# Nanobody substitutions against flavoprotein FprA

The target was the type A flavoprotein FprA from Syntrophoarchaeum, possibly a single domain of it.

Target sequence: MTKVLVVYYSRTKNTERMAEAIAEGVESAGSEAILKSVYSVNNDDVLAADAIIAGTPTQNKRVPSKMMSFINGLNDLELDGKLGASFGSYGWSGEAVGILNSELEKIGIKLAGKGLRIKRTPKDKDLDRCRELGRTVVEAAS

Starting nanobody, numbered sequentially along the chain: EVQLVESGGGVVQPGGSLRLSCVASRIDVEDSTIAWYRQTPGNQRDWLATILLRGNTAYADSVKGRFTVSRDNAKNTVYLQMNSLRPEDTALYYCRDVDTTYWGQGTLVTVSS

Folding the sequences together gives this model.
Amino acid sequence: MTKVLVVYYSRTKNTERMAEAIAEGVESAGSEAILKSVYSVNNDDVLAADAIIAGTPTQNKRVPSKMMSFINGLNDLELDGKLGASFGSYGWSGEAVGILNSELEKIGIKLAGKGLRIKRTPKDKDLDRCRELGRTVVEAAS
Amino acid sequence: EVQLVESGGGVVQPGGSLRLSCVASRIDVEDSTIAWYRQTPGNQRDWLATILLRGNTAYADSVKGRFTVSRDNAKNTVYLQMNSLRPEDTALYYCRDVDTTYWGQGTLVTVSS
Repeated sequence: MTKVLVVYYSRTKNTERMAEAIAEGVESAGSEAILKSVYSVNNDDVLAADAIIAGTPTQNKRVPSKMMSFINGLNDLELDGKLGASFGSYGWSGEAVGILNSELEKIGIKLAGKGLRIKRTPKDKDLDRCRELGRTVVEAAS
Repeated sequence: EVQLVESGGGVVQPGGSLRLSCVASRIDVEDSTIAWYRQTPGNQRDWLATILLRGNTAYADSVKGRFTVSRDNAKNTVYLQMNSLRPEDTALYYCRDVDTTYWGQGTLVTVSS
């Protein structure tokens, strides 16, 4: 059974709500979702997952430092062949999702898409898109 | 606005082959993840195959070994080659850029004697 790690940093609950919906999408596609904040995720979670979906808000046009520390730590692991995707909320410009995608690819993780960006508070249609991202990752990890 | 147009459907006998086309506008297929789905009346769309941003592919078990997804970046087109077709492959076929919510009109494939 495919295991999908959904790992997130969230300050205002917006990115957390997105992560929860992505996990719902993963499970609706018949796969196991492992949902963790960056404060609780460990190397065993990452190594066990067939796919890693990383989420962050944009902070000053950048990826928040805690999420970047997690990403940098991935260089210590053998992650070849794993699938990845990124997501997050933003207020102004939303650069962090694209940066996160680029960093995942540099590590050797294959990207399922260009990342899902939601401006401000996710609405019902935005949460549906999050569920679809989860399903898309399960499909592409097959 | 992104648009993907499906074509190449038709009537074919069991055991036959068809190649479906998915022509994209306003995106480059080279830098997109494109997936194929099919739908029969009264049912949800079923995922069939995906081609990732960098060209890796994935297939549903029901079509693995019979269907092949590929792309031609110069024509901005993704293909679904369907071989060894069966009556249960009869459906309306769609392609989609997974980063968008767009769905096209689809192309009808009928497999019958």

All structures and effects described here came from a computer model's assessment of the interface, not from measurement.

## Glycine in place of Arg54

Glycine in place of Arg54, in the nanobody's CDR2, weakened predicted binding. The arginine had lain against the target's helical Glu105 and formed a salt bridge with it, whereas glycine made no lasting contact. A new hydrogen bond from the backbone of binder Asp99 to target Arg129 apparently did not make up for the lost charge pair. The starting sequence remained the working design.

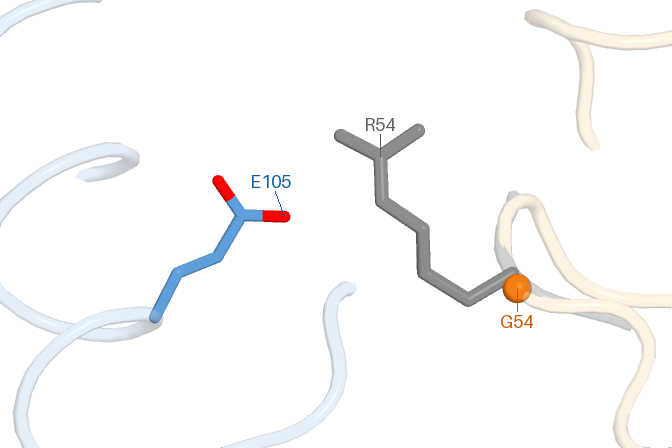
Glycine in place of Arg54 near Glu105, with the old side chain in gray, the new residue in orange and target residues in blue. In every panel, a dashed line is a polar contact in that particular model; the description keeps to bonds found in a majority of the models.

## Glutamate in place of Asp99, aspartate in place of Thr100

With glutamate in place of Asp99 and aspartate in place of Thr100, both in CDR3, the design was far less likely to bind, by the model. Asp99 had rested on the target loop at Gly113 and Lys114, hydrogen bonding to the Lys114 backbone, while Thr100 had no consistent partner. The variant could not be placed reliably on the target, so its contacts offered no explanation. Both substitutions were dropped.

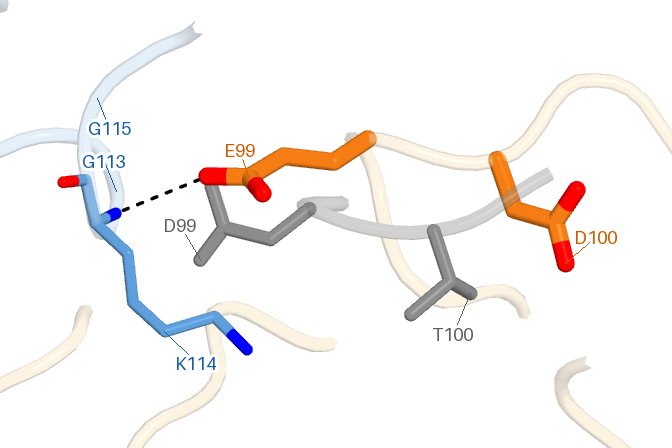
Glutamate in place of Asp99 and aspartate in place of Thr100, with target Gly113, Lys114 and Gly115.

## Lysine in place of Arg96

Predicted binding was weaker with lysine in place of Arg96 in CDR3. Like arginine, lysine touched target Glu132 and formed a salt bridge with it. Elsewhere, however, binder Asp31 lost its backbone hydrogen bond to target Lys114, and binder Asp99 no longer packed against Gly113 and Lys114. In this setting, the swap may have loosened the hold on that target loop. Arg96 stayed.

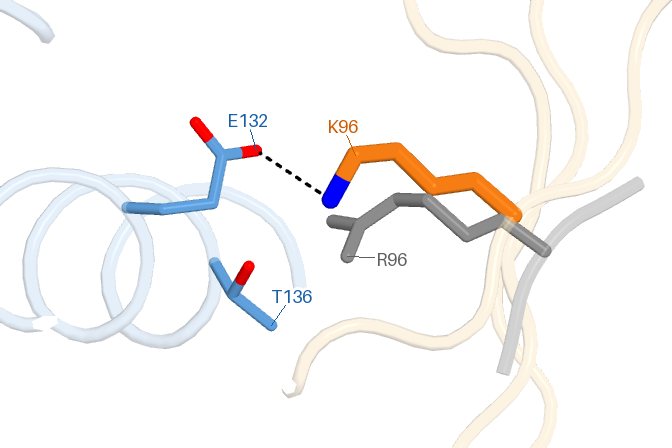
Lysine in place of Arg96, with target Glu132 and Thr136.

## Glutamate in place of Asp31 and Asp99

Glutamate in place of both Asp31 in CDR1 and Asp99 in CDR3 gave weaker predicted binding. Residue 31 lost its backbone hydrogen bond to target Lys114 and now only grazed it. Glu99 kept the bond to the Lys114 backbone but left Gly113. Binder Trp47, Leu53 and Thr101 also lost packing against target Ser142, Gly113 and Arg129, respectively. The longer acids may together have shifted the fit, and neither was kept.

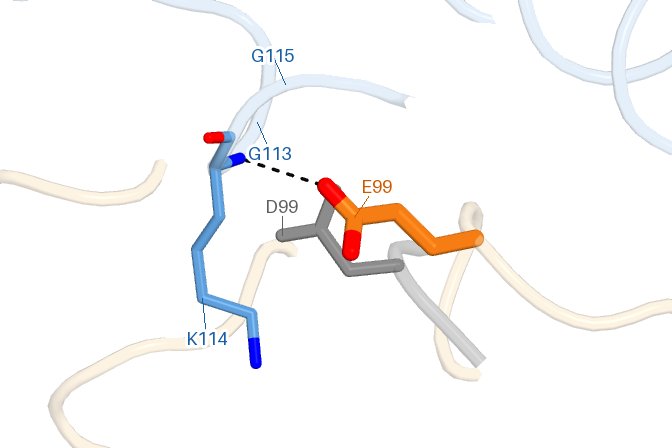
Glutamate in place of Asp99, with target Gly113, Lys114 and Gly115.

## Tyrosine in place of Asp99

Tyrosine in place of Asp99 made predicted binding much weaker. The ring lay against target Gly113, Gly115, Leu116 and Leu133, and hydrogen bonds to the Gly115 backbone and Arg129 replaced the one to Lys114. Binder Asp31 traded its own bond to Lys114 for packing, while Trp47 and Leu52 came away from target Ser142 and Leu83. Fitting the ring may have cost contacts elsewhere in this design, which was set aside.

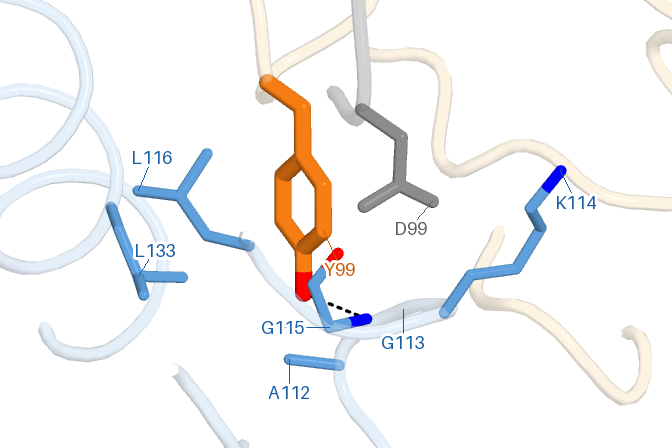
Tyrosine in place of Asp99, with target Ala112 through Leu116 and Leu133.

## Phenylalanine in place of Leu52, serine in place of Val98

The model rated a design with phenylalanine in place of Leu52 (CDR2) and serine in place of Val98 (CDR3) as much less likely to bind. Leu52 had packed against the target's strand residue Leu83, and Val98 against helical Thr136. No dependable arrangement emerged for the variant. Crowding by the ring and loss of valine's nonpolar contact were both plausible causes, and the working design was unchanged.

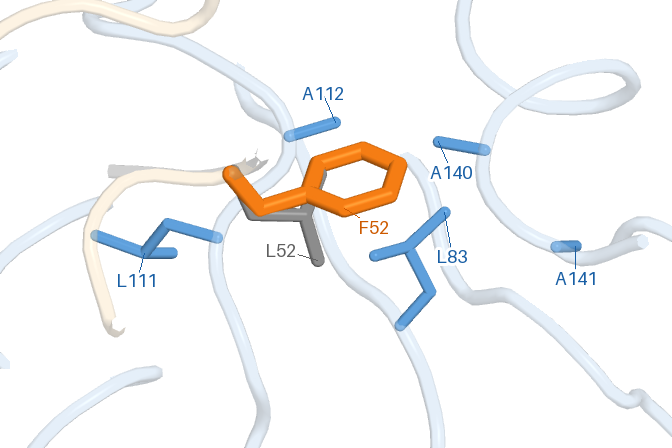
Phenylalanine in place of Leu52, laid onto the earlier design's pose, with target Leu83, Leu111, Ala112, Ala140 and Ala141.

## Alanine in place of Thr33, aspartate in place of Asn56

Alanine in place of Thr33 (CDR1), together with aspartate in place of Asn56 (CDR2), strengthened predicted binding. Thr33 had packed on target Ala112 and hydrogen bonded to its backbone, whereas alanine only brushed it. Asp56 kept asparagine's contact with target Lys110 and added a salt bridge. The new charge pair was an appealing explanation, but the smaller residue at 33 could also have helped. This became the working design.

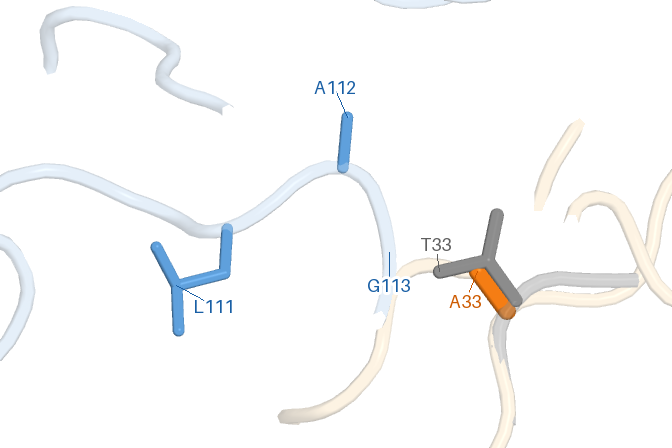
Alanine in place of Thr33, with target Leu111, Ala112 and Gly113.

## Lysine in place of Arg96, glutamate in place of Asp99

On this background, lysine in place of Arg96 and glutamate in place of Asp99 made the nanobody more likely to bind, by the model. Lys96 kept the salt bridge with target Glu132 but lost arginine's hydrogen bond to Thr136. Glu99 hydrogen bonded to the target backbone at Gly115 as well as Lys114, and its own backbone bonded to Arg129. Binder Thr50, Leu52 and Leu53 gained packing on target Ala140, Ala112 and Lys114, respectively, although the Asp31 bond to Lys114 and the Trp47 contact with Ser142 disappeared.

Both substitutions had appeared in less successful designs, so their value seemed to depend on each other or on the changes at 33 and 56. Both were carried forward.

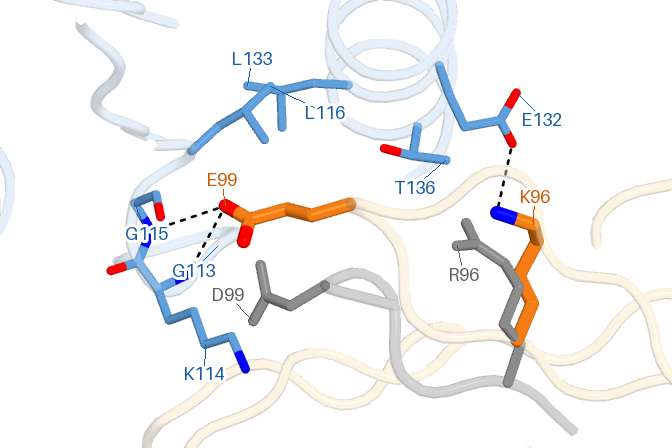
Lysine in place of Arg96 and glutamate in place of Asp99, with target Gly113 through Leu116, Glu132, Leu133 and Thr136.

## Tyrosine in place of Lys96

Predicted binding fell sharply with tyrosine in place of Lys96, and the model settled on no trustworthy complex. A neutral ring could not reproduce the salt bridge that both lysine and arginine had made with target Glu132, and its bulk may have added to the problem. Lys96 was retained.

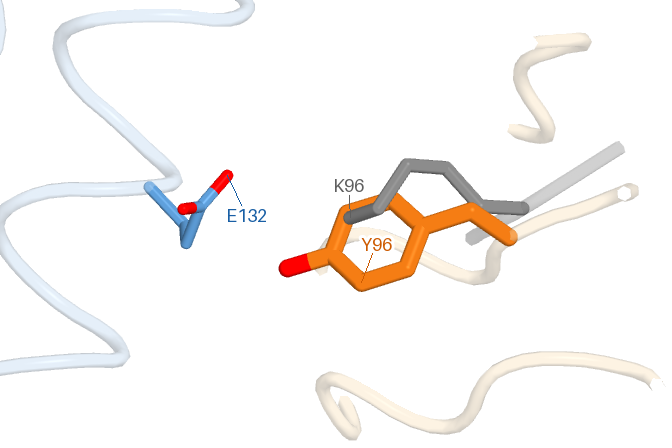
Tyrosine in place of Lys96, with target Glu132.

## Glycine in place of Ala33, serine in place of Leu52

Glycine in place of Ala33 and serine in place of Leu52 left predicted binding about the same. Residue 33 still only skimmed target Ala112 and Gly113, and serine took over leucine's contact with Ala112. Binder Leu53 gained backbone-to-backbone hydrogen bonds with target Leu111 and Ala112, and Lys96 packed against Glu132. Closer backbone pairing may have balanced the loss of nonpolar bulk. The pair was not adopted.

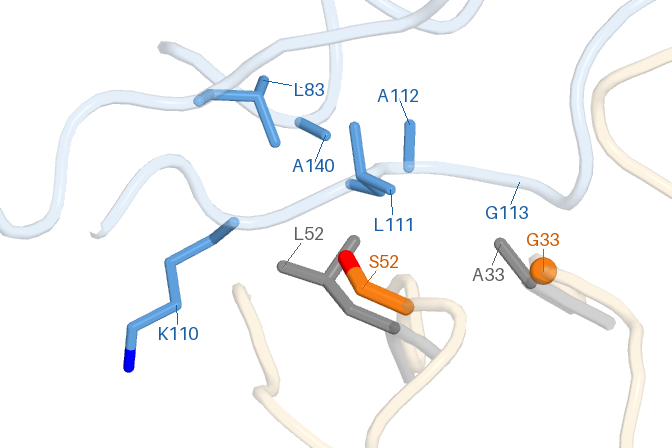
Glycine in place of Ala33 and serine in place of Leu52, with target Leu83, Lys110 through Gly113 and Ala140.

## Aspartate in place of Ser32, lysine in place of Thr101

A design with aspartate in place of Ser32 (CDR1) and lysine in place of Thr101 (CDR3) had much weaker predicted binding. Like serine, Asp32 made only glancing contact with the target loop. Lys101 formed a salt bridge with target Asp128 and touched Glu132, but gave up threonine's contact with Arg129. Binder residues 31 and 33 gained backbone bonds to the loop, while Leu52, Leu53 and Glu99 each lost packing on it. These mixed changes did not explain so large a drop, and the design was discarded.

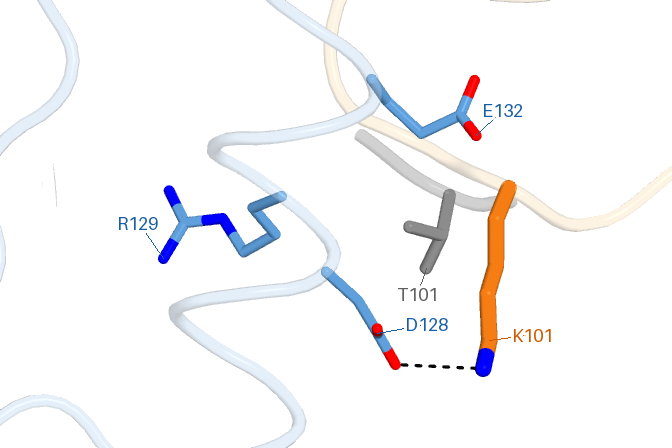
Lysine in place of Thr101, with target Asp128, Arg129 and Glu132.

## Tyrosine in place of Arg54

By the model, tyrosine in place of Arg54 made binding less likely. The ring covered target Glu105 and Leu111, and binder Leu53 gained a backbone bond to Leu111, but the salt bridge was gone. Taken with the glycine result, this suggested that Glu105 needed an opposite charge more than a surface to rest on. Arg54 stayed.

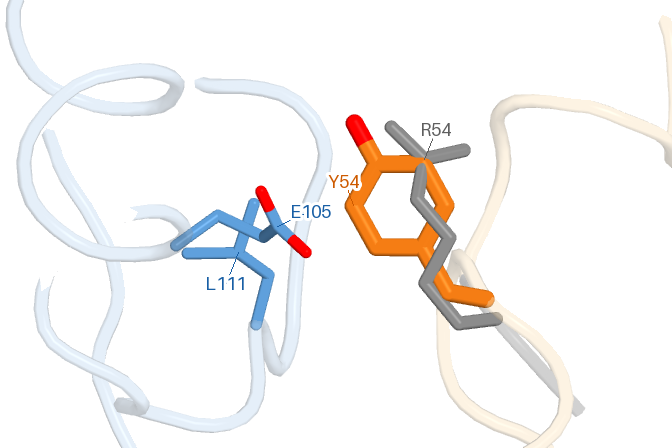
Tyrosine in place of Arg54, with target Glu105 and Leu111.

## Methionine in place of Val98, tyrosine in place of Glu99

Predicted binding hardly changed with methionine in place of Val98 and tyrosine in place of Glu99. Methionine touched target Ala112 as well as Thr136, but lost valine's backbone bond to Thr136. Tyrosine kept the bond to the Gly115 backbone and reached Leu116 and Leu133, giving up glutamate's bonds to Lys114 and Arg129. Binder residues 31 and 33 gained backbone bonds to target Lys114 and Ala112. Tyr99 was tolerated here, unlike in the starting sequence, so its effect probably depended on the residues around it. The working design stood.

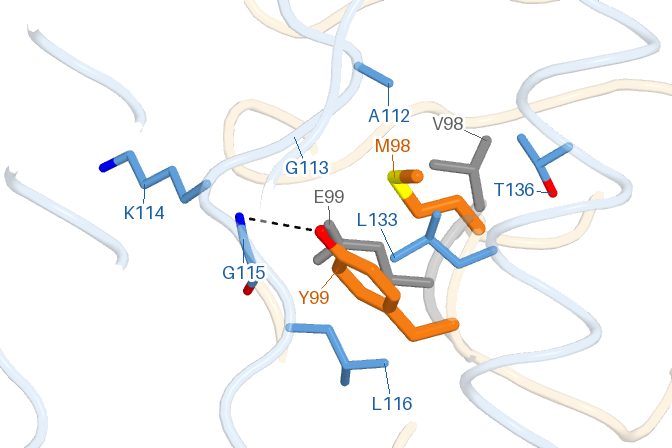
Methionine in place of Val98 and tyrosine in place of Glu99, with target Ala112 through Leu116, Leu133 and Thr136.

## Glycine in place of Ala33

On its own, glycine in place of Ala33 gave stronger predicted binding. Where alanine had made only light contact, glycine formed a backbone-to-backbone hydrogen bond with target Ala112. Binder Leu53 paired similarly with Leu111, and Val98 and Lys96 gained packing on Ala112 and Glu132, respectively. Leu52 and Leu53 lost their contacts with Ala112 and Lys114.

Removing the methyl group probably let the two backbones settle together more easily, a benefit that Ser52 may have cancelled in the earlier pair. Gly33 joined the working design.

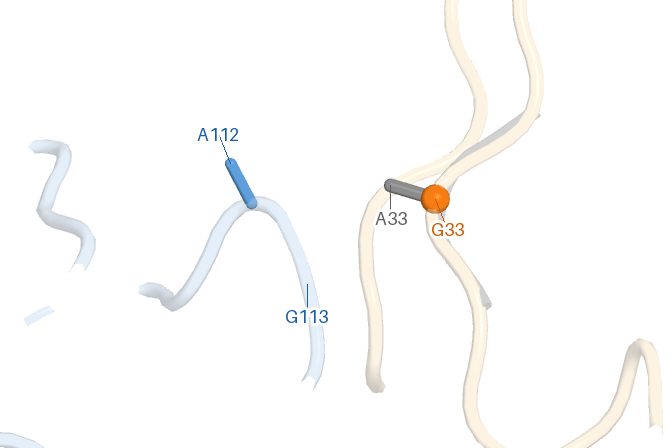
Glycine in place of Ala33, with target Ala112 and Gly113.

## Arginine in place of Asp31, tyrosine in place of Asp56

With arginine in place of Asp31 and tyrosine in place of Asp56, the design was about as likely to bind as before, by the model. Arg31 packed against target Lys114, which aspartate had scarcely reached. Tyr56 lost the salt bridge with Lys110 but spread across Leu83, Lys110 and Ala140, hydrogen bonding to the Ala140 backbone. Binder Leu52 gained contacts with the target loop, while Lys96 lost packing on Glu132 and Glu99 lost its bond to Arg129. The gains and losses seemed to offset each other, and neither substitution was kept.

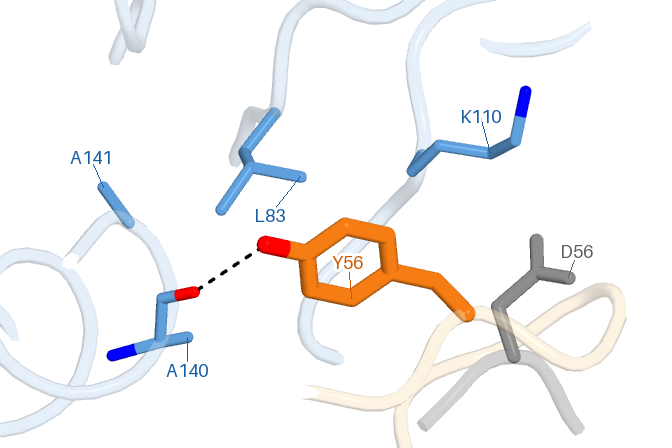
Tyrosine in place of Asp56, with target Leu83, Lys110, Ala140 and Ala141.

## Lysine in place of Gly33, arginine in place of Glu99

Lysine in place of Gly33 and arginine in place of Glu99 greatly weakened predicted binding, leaving the nanobody's position uncertain. Both original residues had hydrogen bonded to the target backbone between Ala112 and Gly115. Lysine may have obstructed that close approach, and arginine's side chain could not accept hydrogen bonds as glutamate's did. Either could have been responsible, and both were rejected.

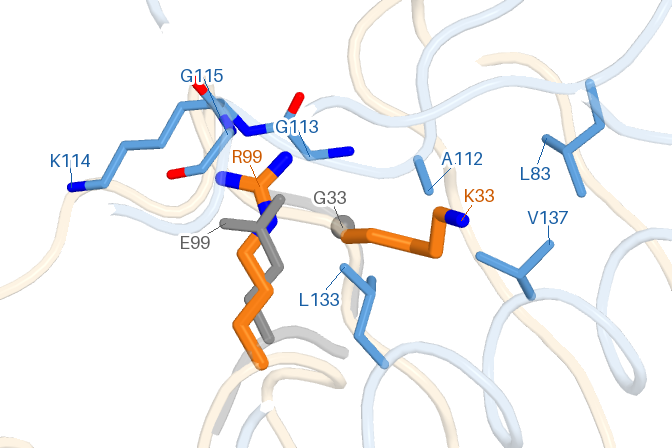
Lysine in place of Gly33 and arginine in place of Glu99, laid onto the earlier design's pose, with target Leu83, Ala112 through Gly115, Leu133 and Val137.

## Aspartate in place of Thr100

Aspartate in place of Thr100 made no appreciable difference to predicted binding. Threonine had only grazed target Arg129 and Glu132, and aspartate formed a salt bridge with Arg129. The cost of shedding water, or the nearby negative charge of Glu132, may have offset it. Thr100 remained.

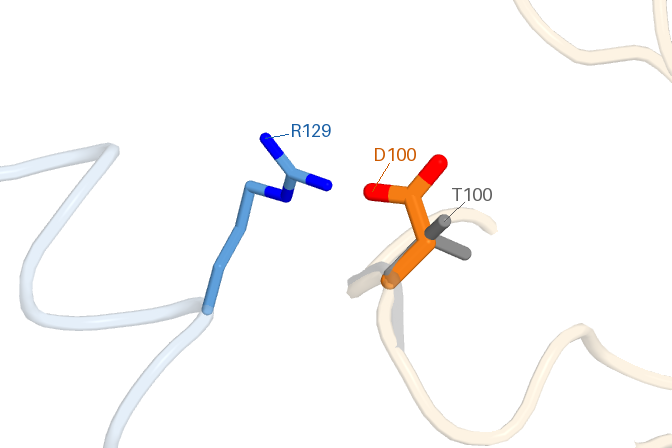
Aspartate in place of Thr100, with target Arg129.

## The final design

The best design carried glycine in place of Thr33, aspartate in place of Asn56, lysine in place of Arg96 and glutamate in place of Asp99. Its predicted binding was much stronger than that of the starting nanobody, and the model was confident in the interface.

Final sequence: EVQLVESGGGVVQPGGSLRLSCVASRIDVEDSGIAWYRQTPGNQRDWLATILLRGDTAYADSVKGRFTVSRDNAKNTVYLQMNSLRPEDTALYYCKDVETTYWGQGTLVTVSS

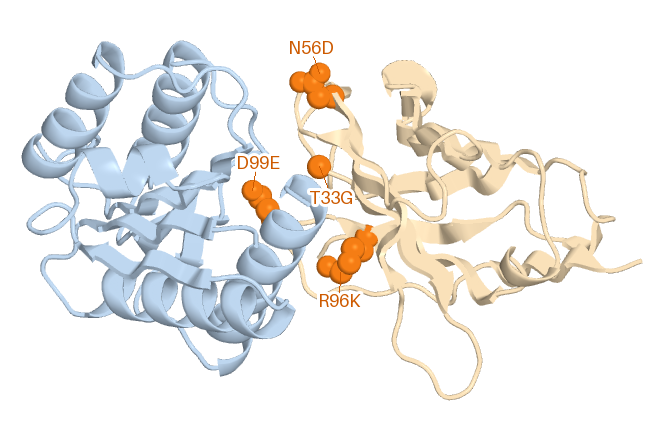
The whole final complex, with the target in pale blue, the binder in pale orange and the side chains that differ from the start as orange spheres.

## What the predictions favored

The predictions favored a binder that fitted closely against the backbone of the target loop from Leu111 to Gly115. Glycine at binder position 33 paired with Ala112, Leu53 paired with Leu111, and Glu99 hydrogen bonded to Lys114 and Gly115. Glu99 improved the design only as tested with Lys96, after positions 33 and 56 had changed.

Around that loop, the favored design matched three target charges: Arg54 with Glu105, Lys96 with Glu132, and Asp56 with Lys110. The last appeared replaceable, since Tyr56 was tolerated alongside Arg31. Modest nonpolar side chains supplied packing, with binder Leu52 on target Leu83 and Val98 on Ala112 and Thr136. Binder Tyr37 and Trp47 met target Glu139, and Thr50 and Ala58 met Ala140, but these positions were never varied.

The predictions argued against removing the positive charge at 54 or 96, and against three pairings: Lys33 with Arg99, Phe52 with Ser98, and Asp32 with Lys101. Designs that added salt bridges from 100 or 101 brought no gain, and large rings were at best neutral even when they touched more of the target.